The target is the eukaryotic rRNA 2'-O-methyltransferase fibrillarin.

Target sequence: MKKTNKRPDGRKFQKGGKPFRSDKGEGRGRMNNKKKGSVNAGLDRKVLVEPHPRFPGVYISRGKEDLLLTRNLVPGVSVYGEKRVAVDLEGMKVEYRVWNAYRSKLAAGIVCGAENIHMEPGSKVLYLGASSGTTVSHVSDIVGKDGVVYAVEFSERSGRDLINMSMKRPNIVPIIEDARYPSRYRMLVPIVDCIFSDVSQPDQTRIVALNAQYFLKEGGGVDVSIKANCVNSAVPAETVFADEVNILRKNSIRPKEQVTLEPFEKDHAMIIGRFKLSASEEKRQSSQKKD

Starting binder sequence: GLEEIRELVEEAIENPPEPGVIKFMLLRVYDAEDSRIYIAAFTREDEDGKEYRVSVIVVTEEKDGKIEILGIKVTTTPLN

Predicted starting complex, target first:
């Protein structure tokens, strides 16, 4: 993968590639200009970029095709060649990054109807399976300057790219470790609000459960992206997802949603749930709170 | 090398930008091909007793047999 984050000419997101608009790309007084001037159609509702109705820190550009956005933590900089959208908001320029659901399973989950992603401005997120950091950079935007992303990646090649991307983003801590062994980074990672996992391993749910025991606050959120064929290619995908849901439940992670990621990913689902400690783990966590 | 990185981390610990109690916790070193990360983590306490996890992160790269510091960043996270 090219470190420059250049992609073929902005074709991304819609296939992601086209700038959106109320009508066309940047031109014709582009959205930020129109929004700044605000057409007085009686209700002042001509907004080209609006907050996502369910997710603080996530935004939507309305146009010929709706696009997911996050507000750029580092204005002027793209991470993987994605397009950026600038809007004038009461004399201030606000820059957003287009978030491609074909390049990000979290974005796909949102587009496919996830009701909760368990992260918002200020959240602490443990990200397992960070790869080169495409989705991590959008999570970094969502949690913002008051939040943090602890991004775990074991691959040396992907880890190098993750490190390079994270240098420009103060709220990312890259951790080049095997997520199977959270003891190796336990002192580095504090208690977190959410674990997001995109680990392409057959034992992913065990890995998630183990990391939750070390780091996830009681009632914290879990987002697990599961590729059925990675877990068991000998059975139908729905059987795999049901089995993984049962494993999560047995490990104090109560599943709340299962979101199929088609058309963005075949035989993939995101399982979204909440972590409840067992009686013994609740006792341990209560002891730590008293200290 | 490691001694130079240690000096940078030690200076940041001994000359904190804000008052507070500093408790050194760990130094971790990670390798990813020819990139290397040094992370020194510690706890800082502000005047009101609020605690923060602070990570001083130094990124290096070996290029043409030489070690080059690519950057230093500090990540600060409230603990409560």
């Amino acid at each position: 993968m090219k470190k420059t984050n250049k992609r073929p000419d902005g074709r991304k997101f819609q296939k992601g590639g086209k700038p959106f608009r109320s009508d066309k790309g940047e031109g014709r007084g582009r959205m930020n200009n129109k929004k700044k001037g605000s057409v007085n159609a009686g209700l002042d509702r001509k907004v080209l970029v609006e907050p996502h109705p369910r997710f603080p820190g996530v935004y939507i550009s309305r146009g010929k095709e709706d696009l997911l956005l996050t507000r750029n933590l580092v204005p002027g900089v793209s991470v993987y060649g994605e397009k950026r959208v600038a809007v004038d908001l009461e004399g201030m320029k606000v820059e957003y990054r287009v978030w491609n659901a074909y390049r990000s399973k979290l974005a796909a989950g949102i587009v496919c109807g996830a009701e909760n992603i368990h992260m918002e401005p200020g959240s602490k997120v443990l990200y397992l399976g960070a790869s080169s950091g495409t989705t991590v950079s959008h999570v970094s935007d969502i949690v913002g300057k008051d939040g943090v992303v602890y991004a775990v990646e074991f691959s040396e090649r992907s880890g190098r790219d993750l490190i390079n991307m994270s240098m420009k983003r103060p709220n990312i801590v890259p951790i080049i470790e095997d997520a199977r062994y959270p003891s190796r980074y336990r002192m580095l990672v504090p208690i977190v609000d959410c674990i997001f996992s995109d680990v392409s391993q057959p034992d992913q749910t065990r890995i998630v459960a183990l990391n939750a025991q070390y780091f996830l606050k009681e009632g914290g959120g879990v987002d697990v992206s599961i590729k059925a064929n990675c877990v068991n290619s000998a059975v139908p995908a729905e059987t795999v997802f049901a089995d993984e849901v049962n494993i999560l439940r047995k490990n104090s992670i109560r599943p709340k949603e299962q979101v199929t990621l088609e058309p963005f990913e075949k035989d993939h689902a995101m399982i979204i749930g909440r972590f409840k400690l067992s009686a013994s783990e609740e006792k341990r966590q209560s002891s730590q709170k008293k200290d | 090398g490691l001694e130079e990185i240690r000096e940078l981390v030690e200076e940041a610990i001994e000359n904190p930008p804000e008052p507070g109690v500093i408790k050194f916790m760990l130094l971790r070193v990670y390798d990813a091909e020819d990139s290397r990360i040094y992370i020194a983590a510690f706890t800082r306490e502000d005047e009101d007793g609020k605690e923060y996890r602070v990570s001083v992160i130094v990124v290096t790269e070996e290029k043409d047999g030489k070690i080059e510091i690519l950057g230093i960043k500090v990540t600060t996270t409230p603990l409560n």

The structures and binding effects described here, however plausible, are computed rather than measured.

## Mutant 1: S55N and T75V

Binder S55, on strand 3, only grazes target L188. Binder T75, on strand 4, rests on target V173 and hydrogen-bonds to the backbone of P170. Together the swaps yield a binder predicted to grip the target more firmly than the starting design, and both are kept.

N55 reaches target V173 and hydrogen-bonds to the L188 backbone. V75 gives up the bond to P170 but stays against V173. The longer amide and the more hydrophobic valine could each help, and this pair does not separate them.

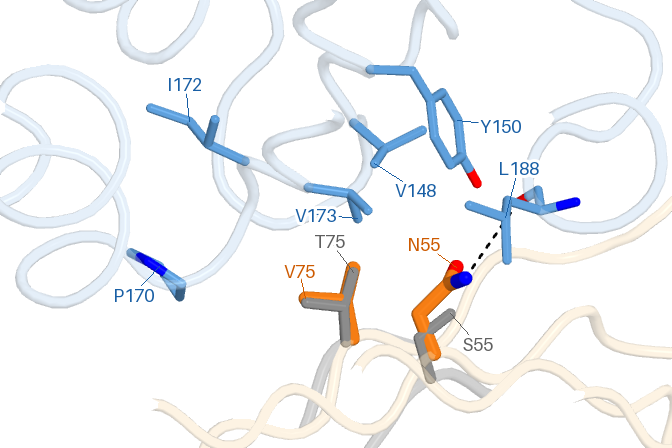
S55N and T75V near target P170, V173 and L188, with old side chains in gray, new ones in orange and target residues in blue. The close-ups each come from a single predicted structure, whose polar contacts are dashed; some don't hold up in repeat predictions, and the text doesn't count them.

## Mutant 2: S35N and K73L

Binder S35 sits in a loop, brushing target R160. Binder K73, on strand 4, lies against target M167 and hydrogen-bonds to the backbones of S166, R169 and I172. Predicted affinity after these swaps stands far below that of the best design so far, so both are dropped.

N35 makes only glancing contact. L73 still meets target M167 but cannot donate hydrogen bonds. Lysine's ammonium group suits the carbonyls exposed where a helix ends, so its loss is the likelier cause.

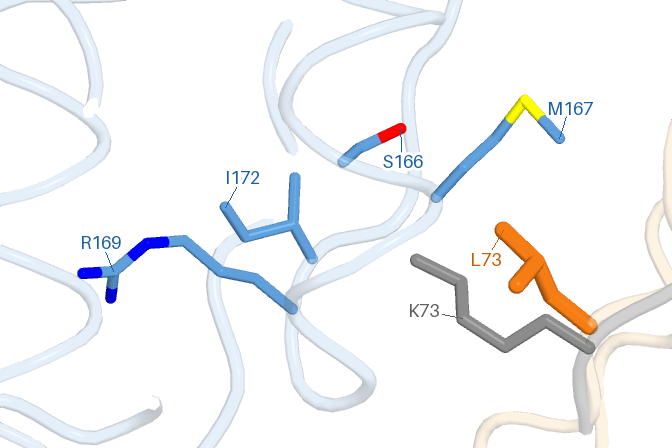
K73L beside target S166, M167, R169 and I172.

## Mutant 3: A32R and A41I

Binder A32, in a loop, touches target R160, while A41 on strand 2 touches target L188. Judged against the best design so far, the pair confers greatly diminished predicted binding and is discarded.

No reliable bound arrangement emerges, so there are no new contacts to read. Arginine might be repelled by target R160, or isoleucine might crowd L188.

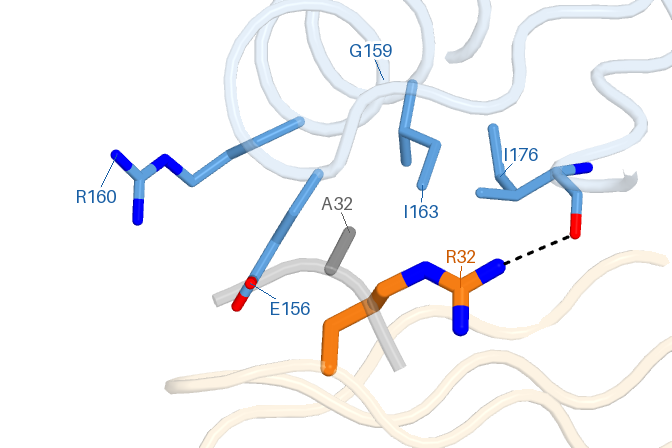
A32R with target E156, G159, R160 and I163.

## Mutant 4: L26M

Binder L26, on strand 1, leans on target M187. L26M yields a binder that, compared to the best design so far, is expected to grip more firmly. The swap is carried forward.

M26 covers both M187 and L188 of the target, and binder R53 gains a hydrogen bond to the target V189 backbone. Methionine's longer, unbranched chain probably follows this hydrophobic helical surface better than leucine does.

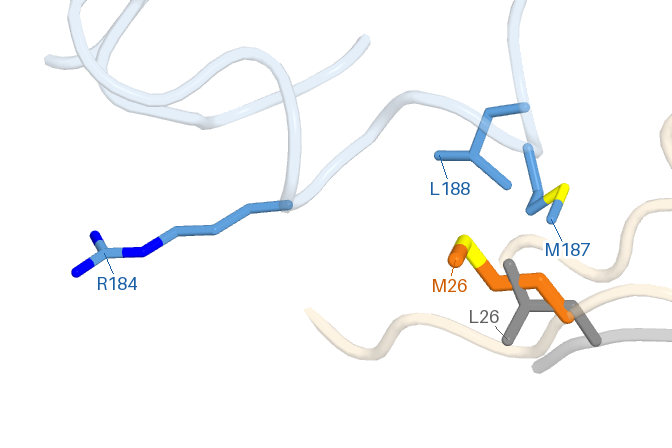
L26M next to target R184, M187 and L188.

## Mutant 5: D31R

Binder D31, on strand 1, is only in fleeting contact with target E156 and I176. Modelled affinity after D31R stands about level with that of the best design so far, which is retained.

R31 is just as peripheral and forms no salt bridge with target E156. Reversing a charge seems to matter little when the side chain hardly engages.

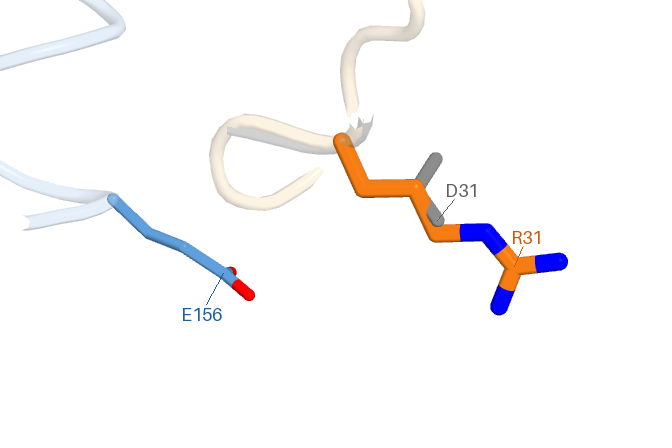
D31R near target E156.

## Mutant 6: N55V

Binder N55 lies against target V173 and hydrogen-bonds to the L188 backbone. Judged against the best design so far, N55V confers much weaker predicted binding, and asparagine stays.

V55 touches target L188 but loses both the hydrogen bond and V173. Binder R28 also slips off target L188, and binder Y30 off I175, although Y30 gains a bond to E177. Despite the hydrophobic surroundings, this position appears to need a polar tip that reaches the target backbone.

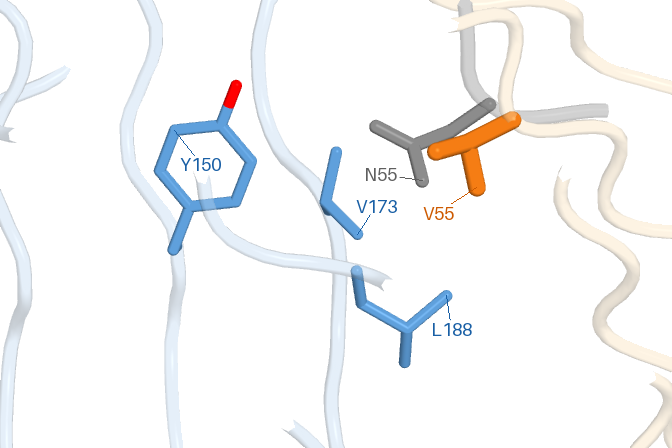
N55V among target Y150, V173 and L188.

## Mutant 7: K73F

Binder K73, with its hydrogen bonds to the target backbone at S166, R169 and I172, now changes alone. K73F yields a binder predicted to hold the target less firmly than the best design so far. It is not kept.

F73 preserves the contact with target M167 but none of the bonds, and a new salt bridge from binder E61 to target R160 does not make up the difference. As with leucine, hydrophobic contact seems a poor substitute for lysine's charged tip.

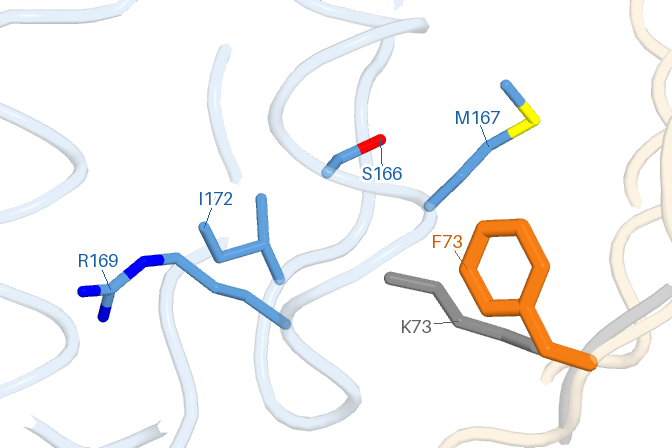
K73F alongside target S166, M167, R169 and I172.

## Mutant 8: G71Y

Binder G71, on strand 4, scarcely meets target M167. Computed affinity after G71Y stands below that of the best design so far, so glycine remains.

Y71 settles onto target M167, while binder V59 and K73 both lose their packing against it. The ring apparently displaces contacts that already served well.

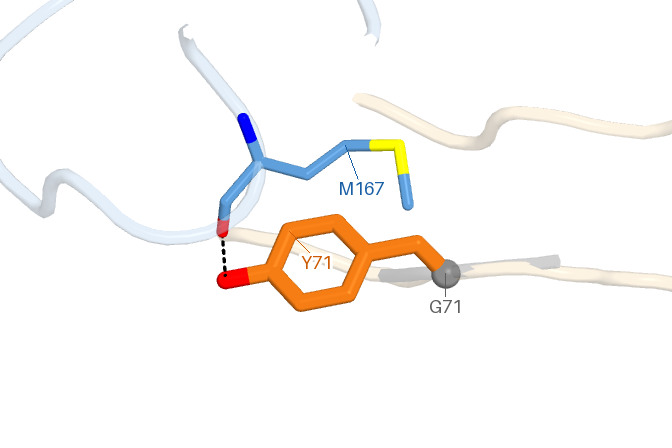
G71Y beside target M167.

## Mutant 9: E18F and A32M

Binder E18 lies in a loop with no lasting target contact. Binder A32 touches target E156 and R160. Judged against the best design so far, the two swaps confer improved predicted binding, and both are adopted.

F18 stays clear of the target, while M32 spreads across target E156, G159 and R160. Binder M26 gains target Y185, I39 gains P174 and Y30 bonds to E177, though a few other contacts lapse. Methionine plausibly fills the space that G159 leaves on the helix, but an indirect contribution from F18 cannot be excluded.

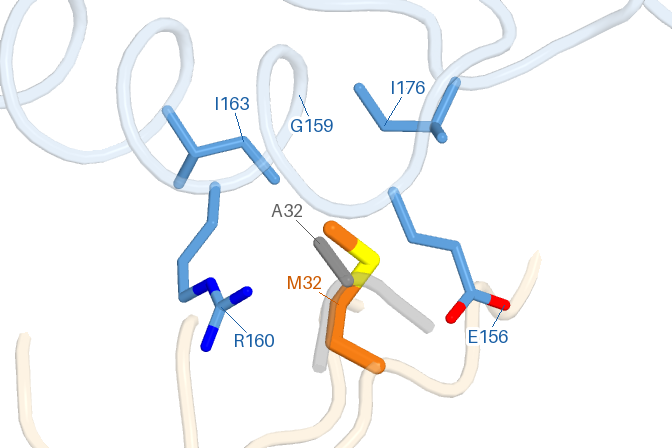
A32M with target E156, G159 and R160.

## Mutant 10: V59M and I72L

Binder V59, on strand 3, rests on target M167, which I72 on strand 4 only skims. The swaps yield a binder expected to grip about as firmly as the best design so far. Neither is kept.

M59 shifts to target I163, and L72 remains marginal. One hydrophobic contact seems simply to replace another along the same helix.

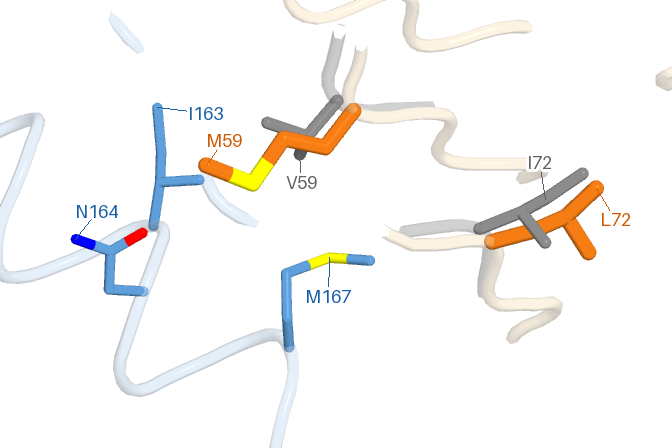
V59M and I72L near target I163, N164 and M167.

## Mutant 11: P17D and T76Y

Neither binder P17, in a loop, nor T76, on strand 4, touches the target consistently. Predicted affinity after the swaps stands roughly level with that of the best design so far, and they are set aside.

D17 remains out of contact and Y76 merely brushes target V148, probably too little to matter.

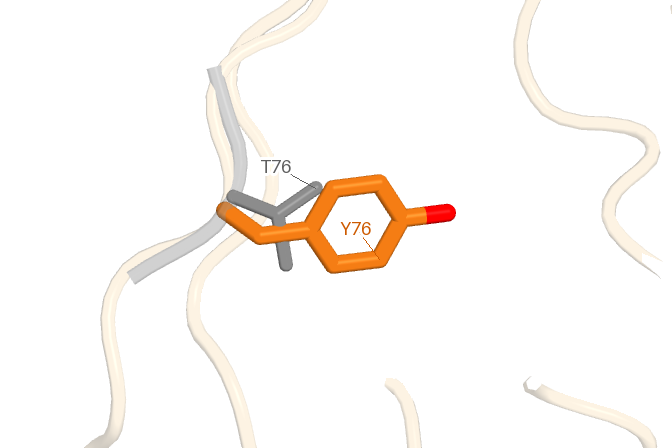
T76Y, with no target residue close enough to be drawn.

## Mutant 12: I39W

Binder I39, on strand 2, sits against target P174 and L188. Judged against the best design so far, I39W confers sharply diminished modelled binding and is rejected.

W39 keeps those partners and adds target I175, but binder M26 loses target Y185, R28 loses L188 and I57 loses M167. The bulky indole likely props the surfaces apart.

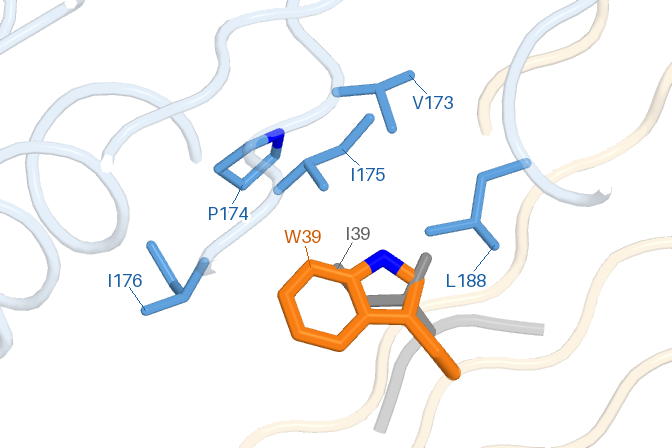
I39W among target P174, I175 and L188.

## Mutant 13: E33Q and I39R

Binder E33, in a loop, lightly touches target E156 and R160, and binder I39 again starts against target P174 and L188. The pair yields a binder predicted to grip far less firmly than the best design so far, so it is dropped.

The complex has no dependable modelled geometry. A long, charged arginine in a snug hydrophobic site is the natural suspect, although E33Q is not tested separately.

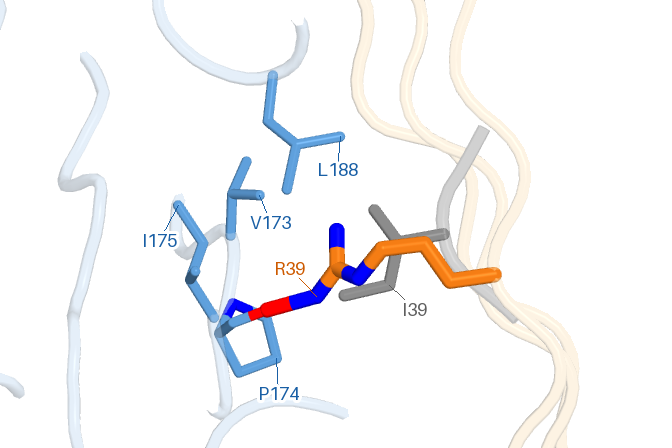
I39R with target V173, P174, I175 and L188.

## Mutant 14: R36E and A41V

Both positions are on binder strand 2, where R36 has no persistent target contact and A41 touches target L188. Expected affinity after these swaps stands far below that of the best design so far. Neither is retained.

E36 stays off the target and V41 still meets L188. Binder M26, R28 and I39 lose some packing, while I57 and V75 gain some. These shifts do not clearly explain so large a drop.

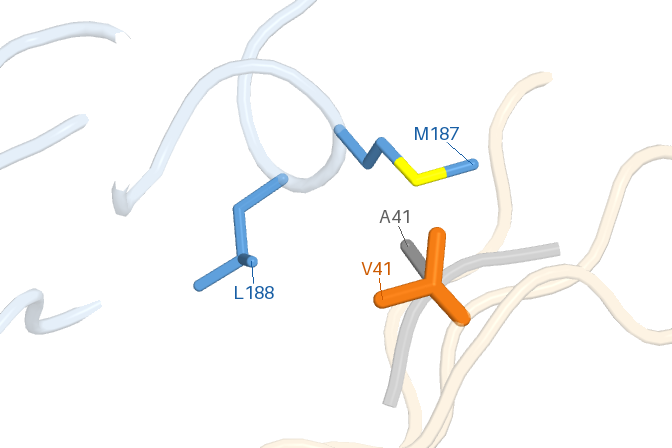
A41V next to target M187 and L188.

## Mutant 15: N15D and A41V

The same swap at binder A41, beside target L188, now accompanies one at N15, a binder loop residue away from the interface. Judged against the best design so far, the pair confers essentially no change in predicted binding and is not adopted.

D15 makes no steady contact, and V41 again touches target L188. Valine therefore seems tolerable, which points to R36E, alone or in combination, as the problem in mutant 14. The contacts do not show why.

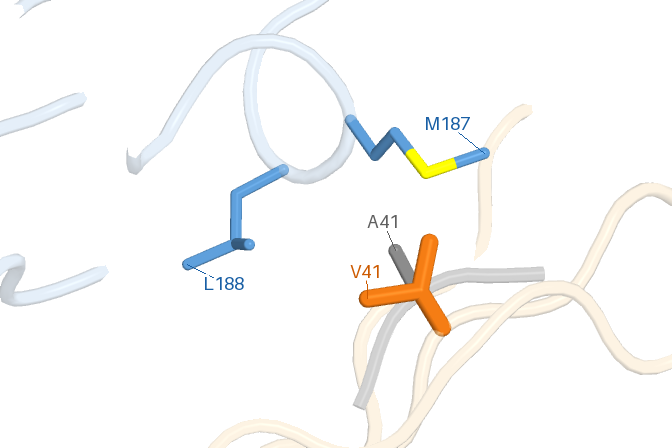
A41V close to target M187 and L188.

## Mutant 16: I72L and T76Y

On binder strand 4, I72 grazes target M167 and T76 has no regular partner. The swaps yield a binder modelled to grip about as firmly as the best design so far, which stays unchanged.

L72 and Y76 only skim target M167 and V148, respectively. In line with mutants 10 and 11, both positions appear permissive.

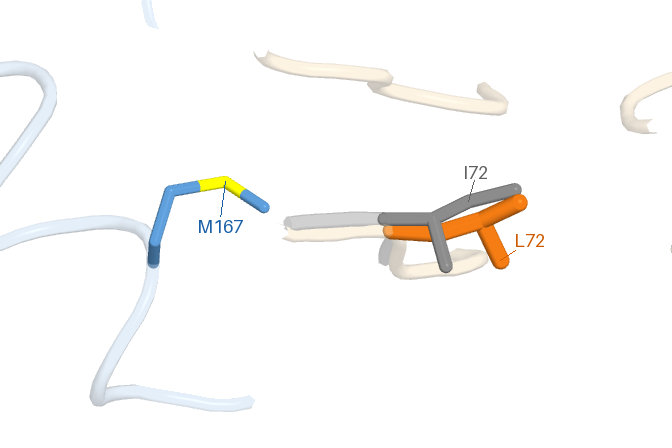
I72L near target M167.

## Mutant 17: A41Y and P78Y

Binder A41 touches target L188, and P78, on strand 4, hydrogen-bonds through its backbone to target K124. Predicted affinity after the swaps stands far below that of the best design so far, and both are discarded.

The tyrosines preserve those contacts, but binder I39 loses target P174 and L188, and M26 loses Y185. Crowding by Y41 would fit these losses, though P78Y may share responsibility.

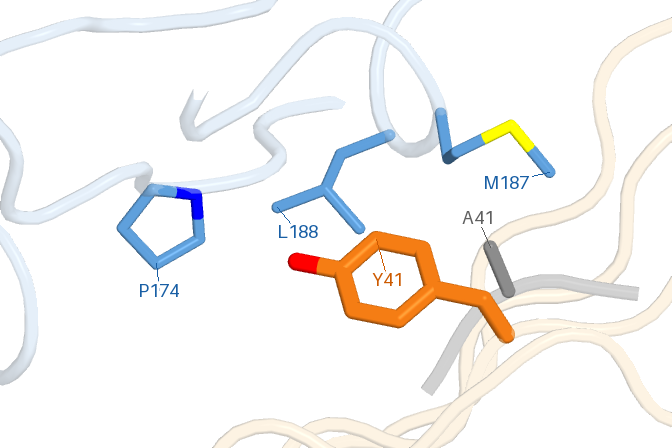
A41Y with target P174, M187 and L188.

## The final design

The best design overall is mutant 9, carrying E18F, L26M, A32M, S55N and T75V. It is predicted to bind far better than the starting design.

Final binder sequence: GLEEIRELVEEAIENPPFPGVIKFMMLRVYDMEDSRIYIAAFTREDEDGKEYRVNVIVVTEEKDGKIEILGIKVVTTPLN

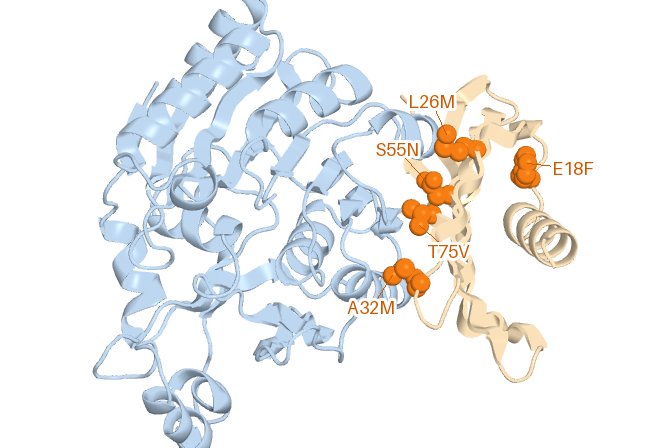
The final complex, with the target in pale blue, the binder in pale orange and side chains that differ from the start as orange spheres.

## What this target wants

The predictions favor a binder sheet that lays well-fitted hydrophobic side chains over target V173, P174, M187 and L188. Flexible methionine suits binder position 26, isoleucine suits 39, and 41 does well with alanine or valine. Binder I37, I57 and V59 extend this surface over target I163 and M167. Methionine at binder 32 and valine at 75 also fit, though each arrives with another swap.

The predictions also favor polar groups that reach the target backbone: asparagine at binder 55 for L188, and lysine at 73 for S166, R169 and I172. Binder R28, Y30, R53 and T77 supply further modelled hydrogen bonds, but no mutant tests them.

Changes to avoid are hydrophobic replacements at binder 55 or 73 and large rings at 39 or 71, where a new contact costs existing ones. Arginine at 32 or 39, glutamate at 36 and isoleucine or tyrosine at 41 are suspect on the evidence of paired swaps. The swaps tried at peripheral binder positions 15, 17, 31, 72 and 76 bring little predicted gain or loss.